The target is an aspartyl/asparaginyl beta-hydroxylase domain-containing protein from Herbaspirillum.

Target sequence: MPPFQYIASHLHLRPLEEHWQSIRDEYLQAAHRVVEWPEKDLHNGLWDVLGVHYPDQRMPGEMLCPVTHAIVRQIPGLFMAGFSVLRPGAMILPHRGAVEGVWRVHLGLICPPGAWLEVEGQRHVAREGKIVVFDDLRIHAAANQDDSDRVVLIVDVWKDGHSP

Starting minibinder: MIFEDLDLSDEAYVRLLSRRMDRLFREALRYARRRDDGDPQAAFLFHRLKPRFKRDLRILKEIGGGSEDYDILAAFRRELE

Predicted complex (target, then binder):
């Protein structure tokens, strides 16, 4: 199975690409509210996050990013969503994710060309307004070798349309 | 897992994994307290740590490590379940 999939294989994700500029604008208004990604063994301290959605739990994005919150709630099988920020010099070490049965979706919001995601040795550079979908249980890594932030919206969706 | 790629004895691997789980547990407790005090960002951070801890615990049990002997792990199981 190829490591990266795109919108053509996941048409239910179309609202993300259709509304990406509104999502980026909300991120920019809330950018001061991001905090360090808590799995500190995975990175060099330059990876930040802001939570938008999680089942049965209030998230900061419900108040801070109501348009983004409404957009992700349209997605069938939504598990969680949050903004993911790689500062200049950020490194995320090779690892596997911890949740079985999800597709991880990245929507590009701020995408300098020197930032990349690598899944099983294959590299992807995010594009503003475009999604990439991958299985984060495959070994993956990331880095930002550019001089500006790389920002994506992470959306995890259940592969079977519902939690196991 | 990064250290899963190292050529380690089972005993060394158990020690490294247990140390990571101890760190994850302490941080998860801090976030859980802040969540209970009404901080929704702490709730999100807790939910990023919880699946990692559960996966590490499962791996430790599979290799026969000391997860049954940790008082910290027993307390954390209630929060995870």
């Amino acid at each position: 199975m190829p490591p990266f999939q795109y919108i053509a294989s996941h048409l239910h994700l179309r609202p993300l690409e259709e509304h990406w500029q509104s999502i980026r604008d909300e991120y920019l208004q809330a950018a001061h509210r991001v905090v360090e990604w808590p799995e500190k063994d995975l990175h060099n301290g330059l990876w930040d996050v802001l939570g938008v959605h999680y089942p049965d739990q209030r998230m900061p994005g419900e108040m801070l990013c109501p348009v983004t919150h409404a957009i992700v709630r349209q997605i069938p099988g939504l598990f969680m969503a949050g903004f993911s920020v790689l500062r200049p010099g950020a490194m995320i070490l090779p690892h596997r994710g911890a949740v079985e049965g999800v597709w991880r979706v990245h929507l590009g919001l701020i995408c300098p060309p020197g930032a990349w995601l690598e899944v099983e040795g294959q590299r992807h550079v995010a594009r503003e307004g475009k999604i990439v979908v991958f299985d984060d249980l495959r070994i993956h890594a990331a880095a930002n070798q550019d001089d500006s932030d790389r920002v994506v919206l992470i959306v995890d969706v259940w592969k079977d349309g519902h939690s196991p | 897992m990064i250290f899963e790629d190292l050529d380690l004895s089972d005993e060394a691997y158990v020690r490294l994994l247990s140390r990571r789980m101890d760190r994850l547990f302490r941080e998860a407790l801090r976030y859980a307290r802040r969540r209970d005090d009404g901080d929704p960002q702490a709730a999100f951070l807790f939910h990023r740590l919880k699946p990692r801890f559960k996966r590490d615990l499962r791996i430790l049990k599979e290799i026969g490590g000391g997860s049954e002997d940790y008082d910290i792990l027993a307390a954390f199981r209630r929060e995870l379940e």

All structures and binding outcomes here were computed by a predictive model, and none was measured.

The first variant, E27F+P51H, was predicted to bind far more weakly than the starting design. On the binder's first helix, E27 had formed a salt bridge with target K40, and on its second, P51 had rested against target A98 and V99. Phenylalanine cannot form that charge pair, but the model could not place the variant reliably, so neither swap could be singled out.

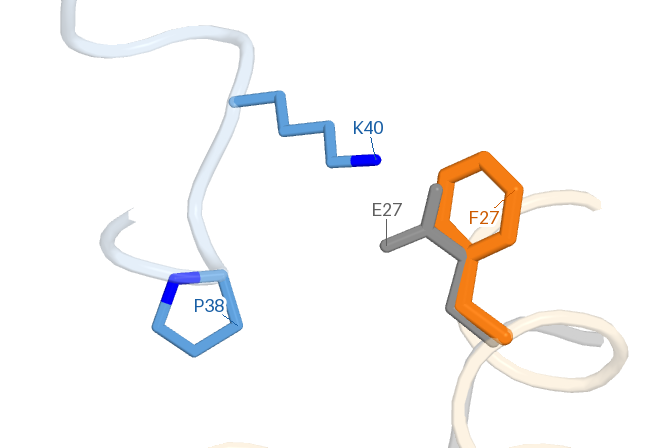
E27F laid onto the starting pose near target P38 and K40, with the old side chain in gray, the new one in orange and target residues in blue. Throughout, dashed lines are the polar contacts of just the one model drawn; the text goes by what most predictions agree on, which may be fewer bonds.

Q41Y+R48D also gave much weaker predicted binding, with no dependable pose. Binder Q41, on the second helix, had lain against target V35, L50 and P60 while hydrogen bonding to the backbone of V49 and G51, a fit that a bulky ring might spoil. Binder R48 had covered target W37, P38 and M80, a largely nonpolar patch probably ill suited to a short, charged aspartate.

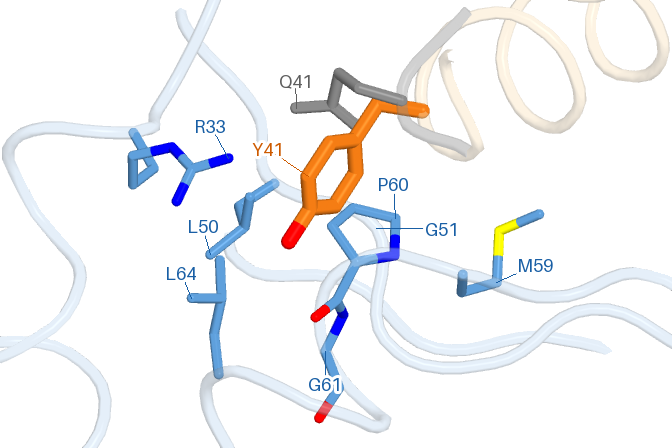
Q41Y overlaid on the starting pose, near target L50, G51 and P60.

With E27R+F44A, predicted binding again fell far below the start, and the pose was uncertain. Binder F44, on the second helix, had nestled among target V49, G51, M59 and M80, a hydrophobic site that alanine would leave mostly empty. Arginine at binder position 27 would also put a positive charge near target K40.

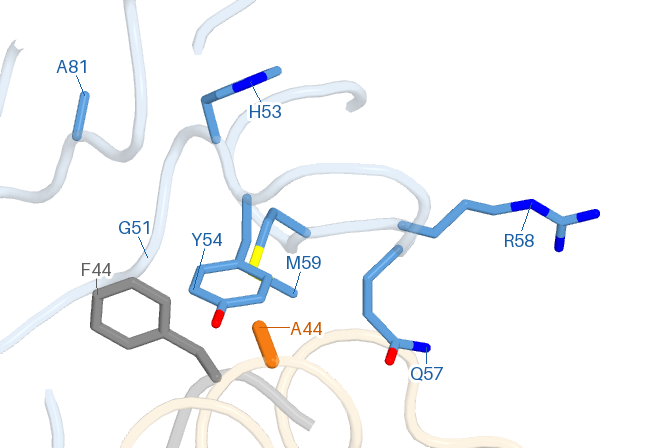
F44A overlaid on the starting pose, near target G51, H53 and M59.

P40E+L45N, both on the second helix, was predicted to bind more tightly and became the current lead. Binder E40 kept proline's contacts with target M59 and P60 and also reached R58, whose positive charge plausibly suits glutamate. Binder N45 touched only target P38, where leucine had touched V35 too. Elsewhere, binder Q41 lost its hydrogen bond to target V49, and binder H47 stopped packing against target Q57. The R58 contact was a possible source of the gain, though the swaps were not tested separately.

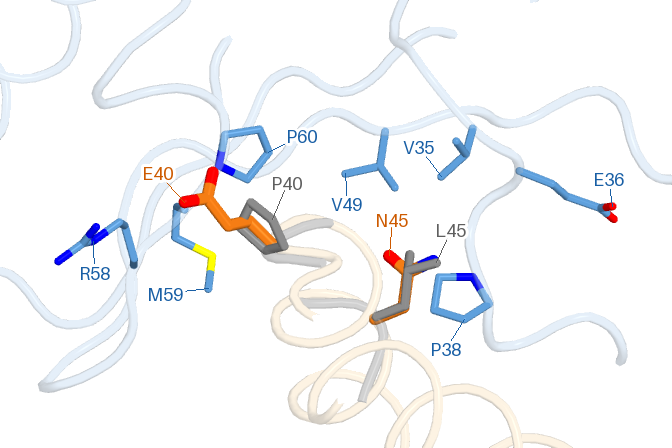
P40E and L45N, with target V35, P38, R58, M59 and P60.

Adding M1F+N45Y to that lead produced a variant predicted to bind much more weakly, with no trustworthy placement. Binder M1, in the N-terminal loop, had only grazed target D41, L93, P94 and H95. Tyrosine may have fitted poorly where binder N45 met target P38, although the other new ring could also have contributed.

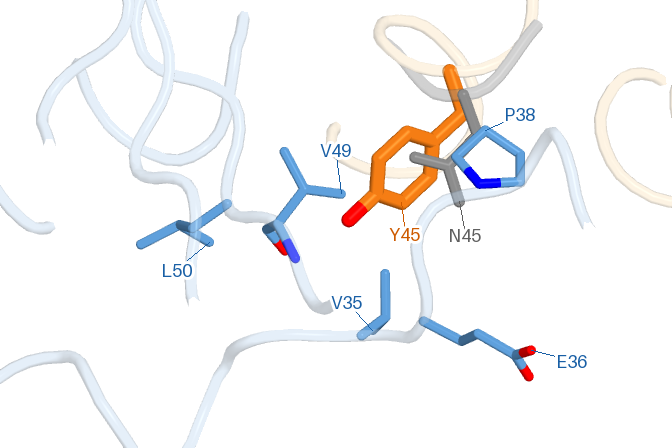
N45Y overlaid on the lead's pose, near target V35, E36 and P38.

Predicted binding was far weaker for Q41I+N45I too, and the model settled on no clear pose. Both swaps replaced an amide with a branched hydrocarbon. Isoleucine could not reproduce the side-chain hydrogen bond from binder Q41 to the backbone of target G51, and might sit differently from binder N45 against target P38.

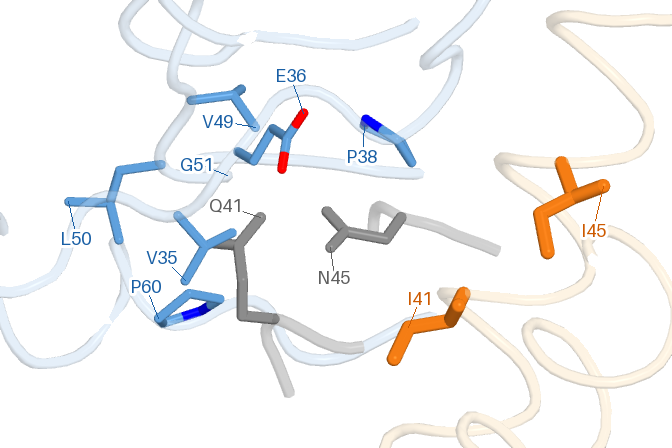
Q41I and N45I overlaid on the lead's pose, near target V35, P38, G51 and P60.

E27Y+E40M was modelled to bind much more weakly than the current lead. Binder Y27 still lay against target K40, but without the salt bridge, and binder M40 touched the same target residues as glutamate had: R58, M59 and P60. Since the neighbors were retained, the loss of negative charges beside positive target residues was a reasonable suspect.

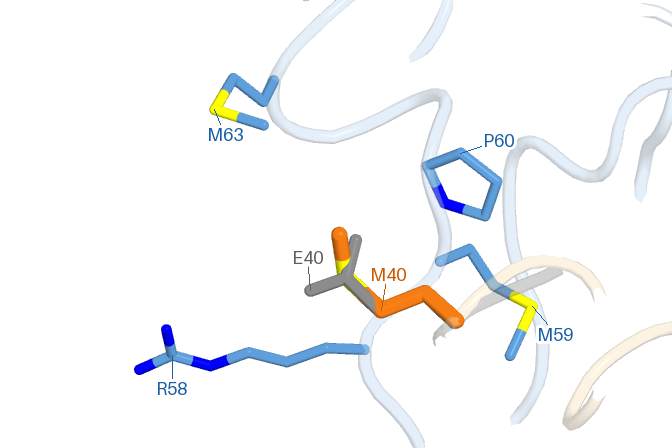
E40M beside target R58, M59 and P60.

For I2L+F44Q, the prediction was far weaker binding and an unresolved pose. Binder I2 had leaned on target P94 and H95, and leucine was a modest change there. The likelier problem was replacing binder F44 with a polar amide in the greasy site around target M59 and M80.

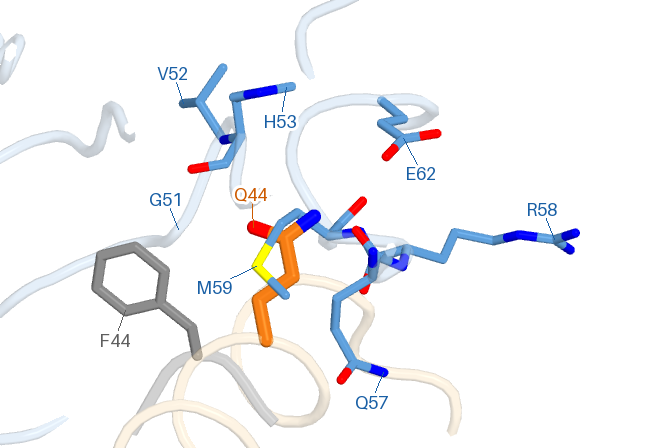
F44Q overlaid on the lead's pose, near target G51, H53 and M59.

R35K+F44Y was likewise predicted to bind far more weakly, without a reliable pose. Binder R35, on the first helix, had merely brushed target Q57, and lysine preserved its charge. Tyrosine kept the ring at binder position 44 but added a hydroxyl, which the hydrophobic site may have had no room or partner for.

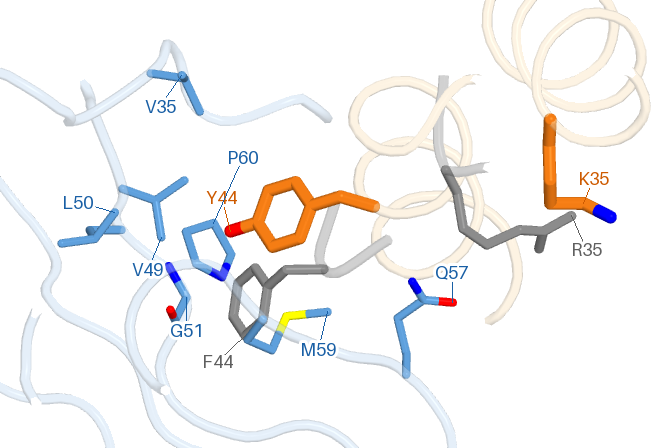
F44Y and R35K, with target V49, G51, Q57 and M59.

A large drop in predicted binding followed E40G+F44I, which also left the placement in doubt. Glycine removed the binder side chain that had met target R58, M59 and P60, and it tends to destabilize helices. Isoleucine kept binder position 44 hydrophobic but lacked phenylalanine's reach and flat face.

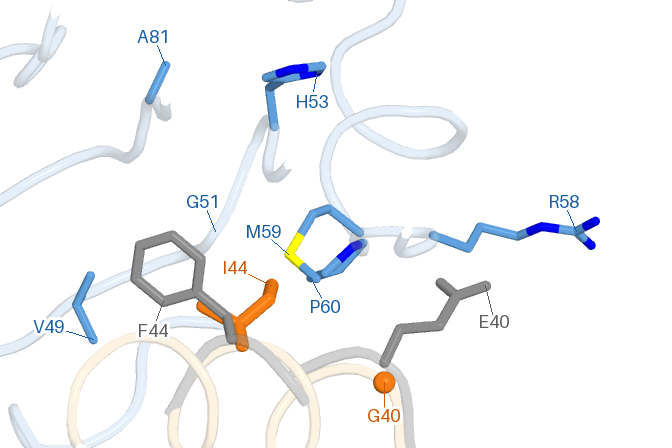
F44I and E40G overlaid on the lead's pose, near target V49, G51, R58 and M59.

R30A+P51N was predicted to bind more tightly and took over as the current lead. Binder position 30, on the first helix, made no lasting target contact before or after. Binder N51 kept proline's contact with target V99 but lost A98. Around them, binder E4 and R48 gained salt bridges to target R96 and E39 respectively, and binder R55 gained a hydrogen bond to the backbone of target G97. Meanwhile, binder E27 lost its bridge to target K40, so that bridge was apparently dispensable, and binder R48 left target M80. Removing a proline from within the second helix may have let it settle differently, though R30A could have helped too.

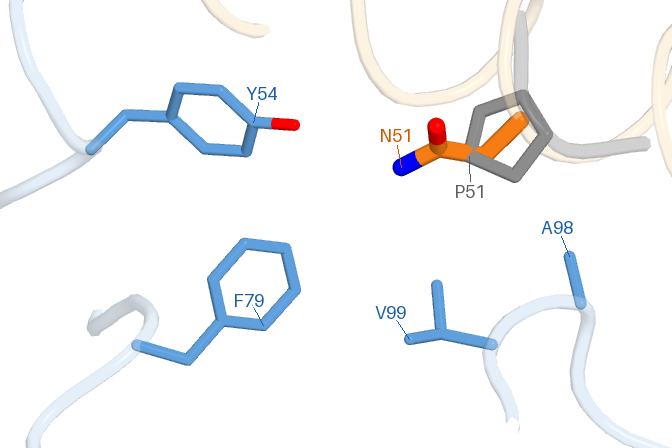
P51N among target Y54, F79, A98 and V99.

Made on this new lead, F44L+L49V was expected to bind far more weakly, and no convincing pose emerged. Both swaps shrank hydrophobic side chains on the second helix. Leucine may have underfilled the site of binder F44, while valine may have fallen short of target P38 and E39, which binder L49 had reached.

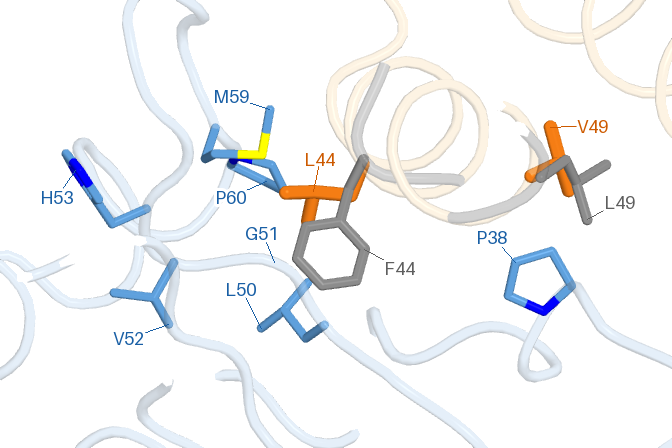
F44L and L49V overlaid on the lead's pose, near target P38, G51 and M59.

R20L+R48I tightened predicted binding and became the current lead. Binder L20, on the first helix, rested against target D41, which arginine had only skimmed. Binder I48 gave up the salt bridge to target E39 but packed against W37, P38 and E39, and it no longer put a positive charge near target R104. A nonpolar side chain plausibly suited this patch, though the credit could not be divided between the swaps. Binder R52 replaced binder R23 as the salt-bridge partner of target D41 and left target A98, while binder R55 took over its hydrogen bond to the backbone of target R96.

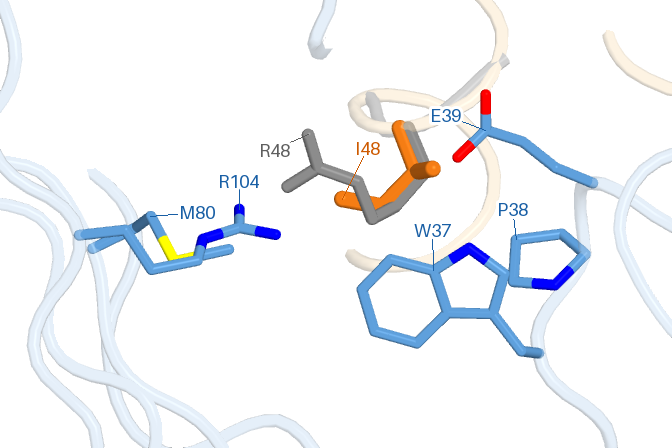
R48I beside target W37, P38, E39 and R104.

R35L+N45F was predicted to bind much more weakly than that lead. Binder position 35 lost its faint contact with target Q57, while binder F45 spread across target V35, E36, P38 and V49. Binder Q41 regained its hydrogen bond to target V49, and binder F44 traded target V49 for Y54. The broader contact did not explain the decline, though the new ring may have nudged binder F44 out of its preferred seat.

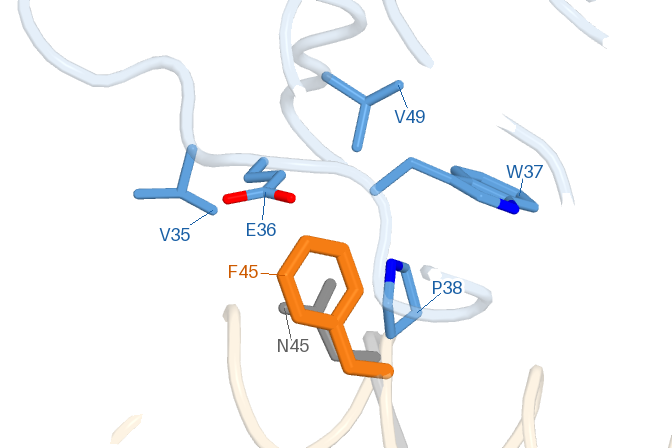
N45F against target V35, E36, P38 and V49.

I2F+N51H left predicted binding about the same, so the current lead was kept. Binder F2 touched only target I139, where isoleucine had also reached P94 and H95. Binder H51 preserved the hydrogen bond to target Y54 and the V99 contact that asparagine had by then, and added F79, while binder F44 picked up target A81. Gains and losses may have cancelled. Histidine was tolerated here, hinting that E27F or the earlier background lay behind the first variant's result.

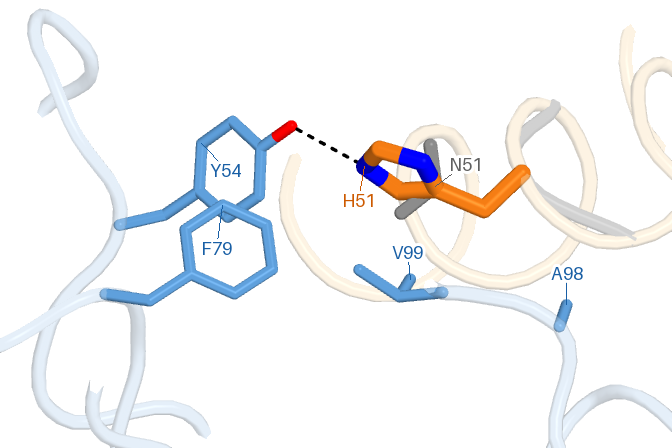
N51H among target Y54, F79, A98 and V99.

The best design overall carried R20L+R30A+P40E+L45N+R48I+P51N. It was predicted to bind far more tightly than the start, with a confidently modelled interface.

Final sequence: MIFEDLDLSDEAYVRLLSRLMDRLFREALAYARRRDDGDEQAAFNFHILKNRFKRDLRILKEIGGGSEDYDILAAFRRELE

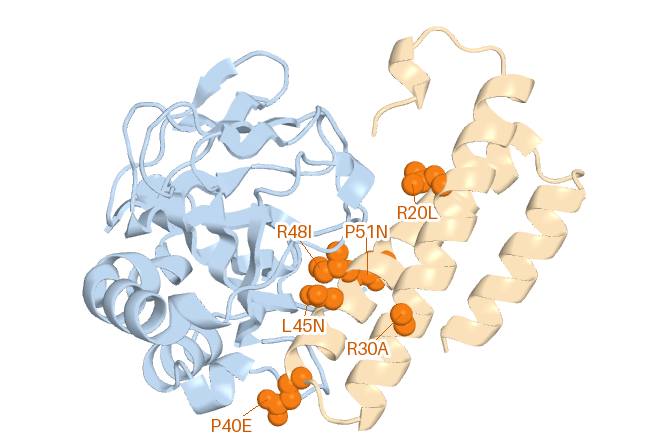
The final complex, with the target in pale blue, the binder in pale orange and side chains that differ from the start as orange spheres.

The predictions favored an interface carried by the binder's second helix, although every swap came paired, so individual preferences remain inferences. At its center, they favored binder F44 against target V49, G51, M59 and M80, and Q41 hydrogen bonding to the target backbone at G51. Binder position 40 suited a glutamate, which in the final design formed a salt bridge with target R58. Around target W37, P38 and E39, the preferred binder residues were a small, polar N45 and hydrophobic I48 and L49.

Further along, binder position 51 accepted asparagine or histidine as a hydrogen-bond partner for target Y54. Binder R52 paired with target E39 and D41, and binder R55 bonded to the target backbone at R96 and G97. Outside that helix, binder E4 paired with target R96, and binder L20 lay against target D41.

The predictions argued against replacing binder F44, even with tyrosine or leucine, or giving up Q41. They also disfavored aromatic rings or isoleucine at binder position 45, aspartate at 48, and methionine or glycine at 40. Every variant that changed binder E27 fared poorly as well, so keeping it was the cautious choice, even though its salt bridge did not persist.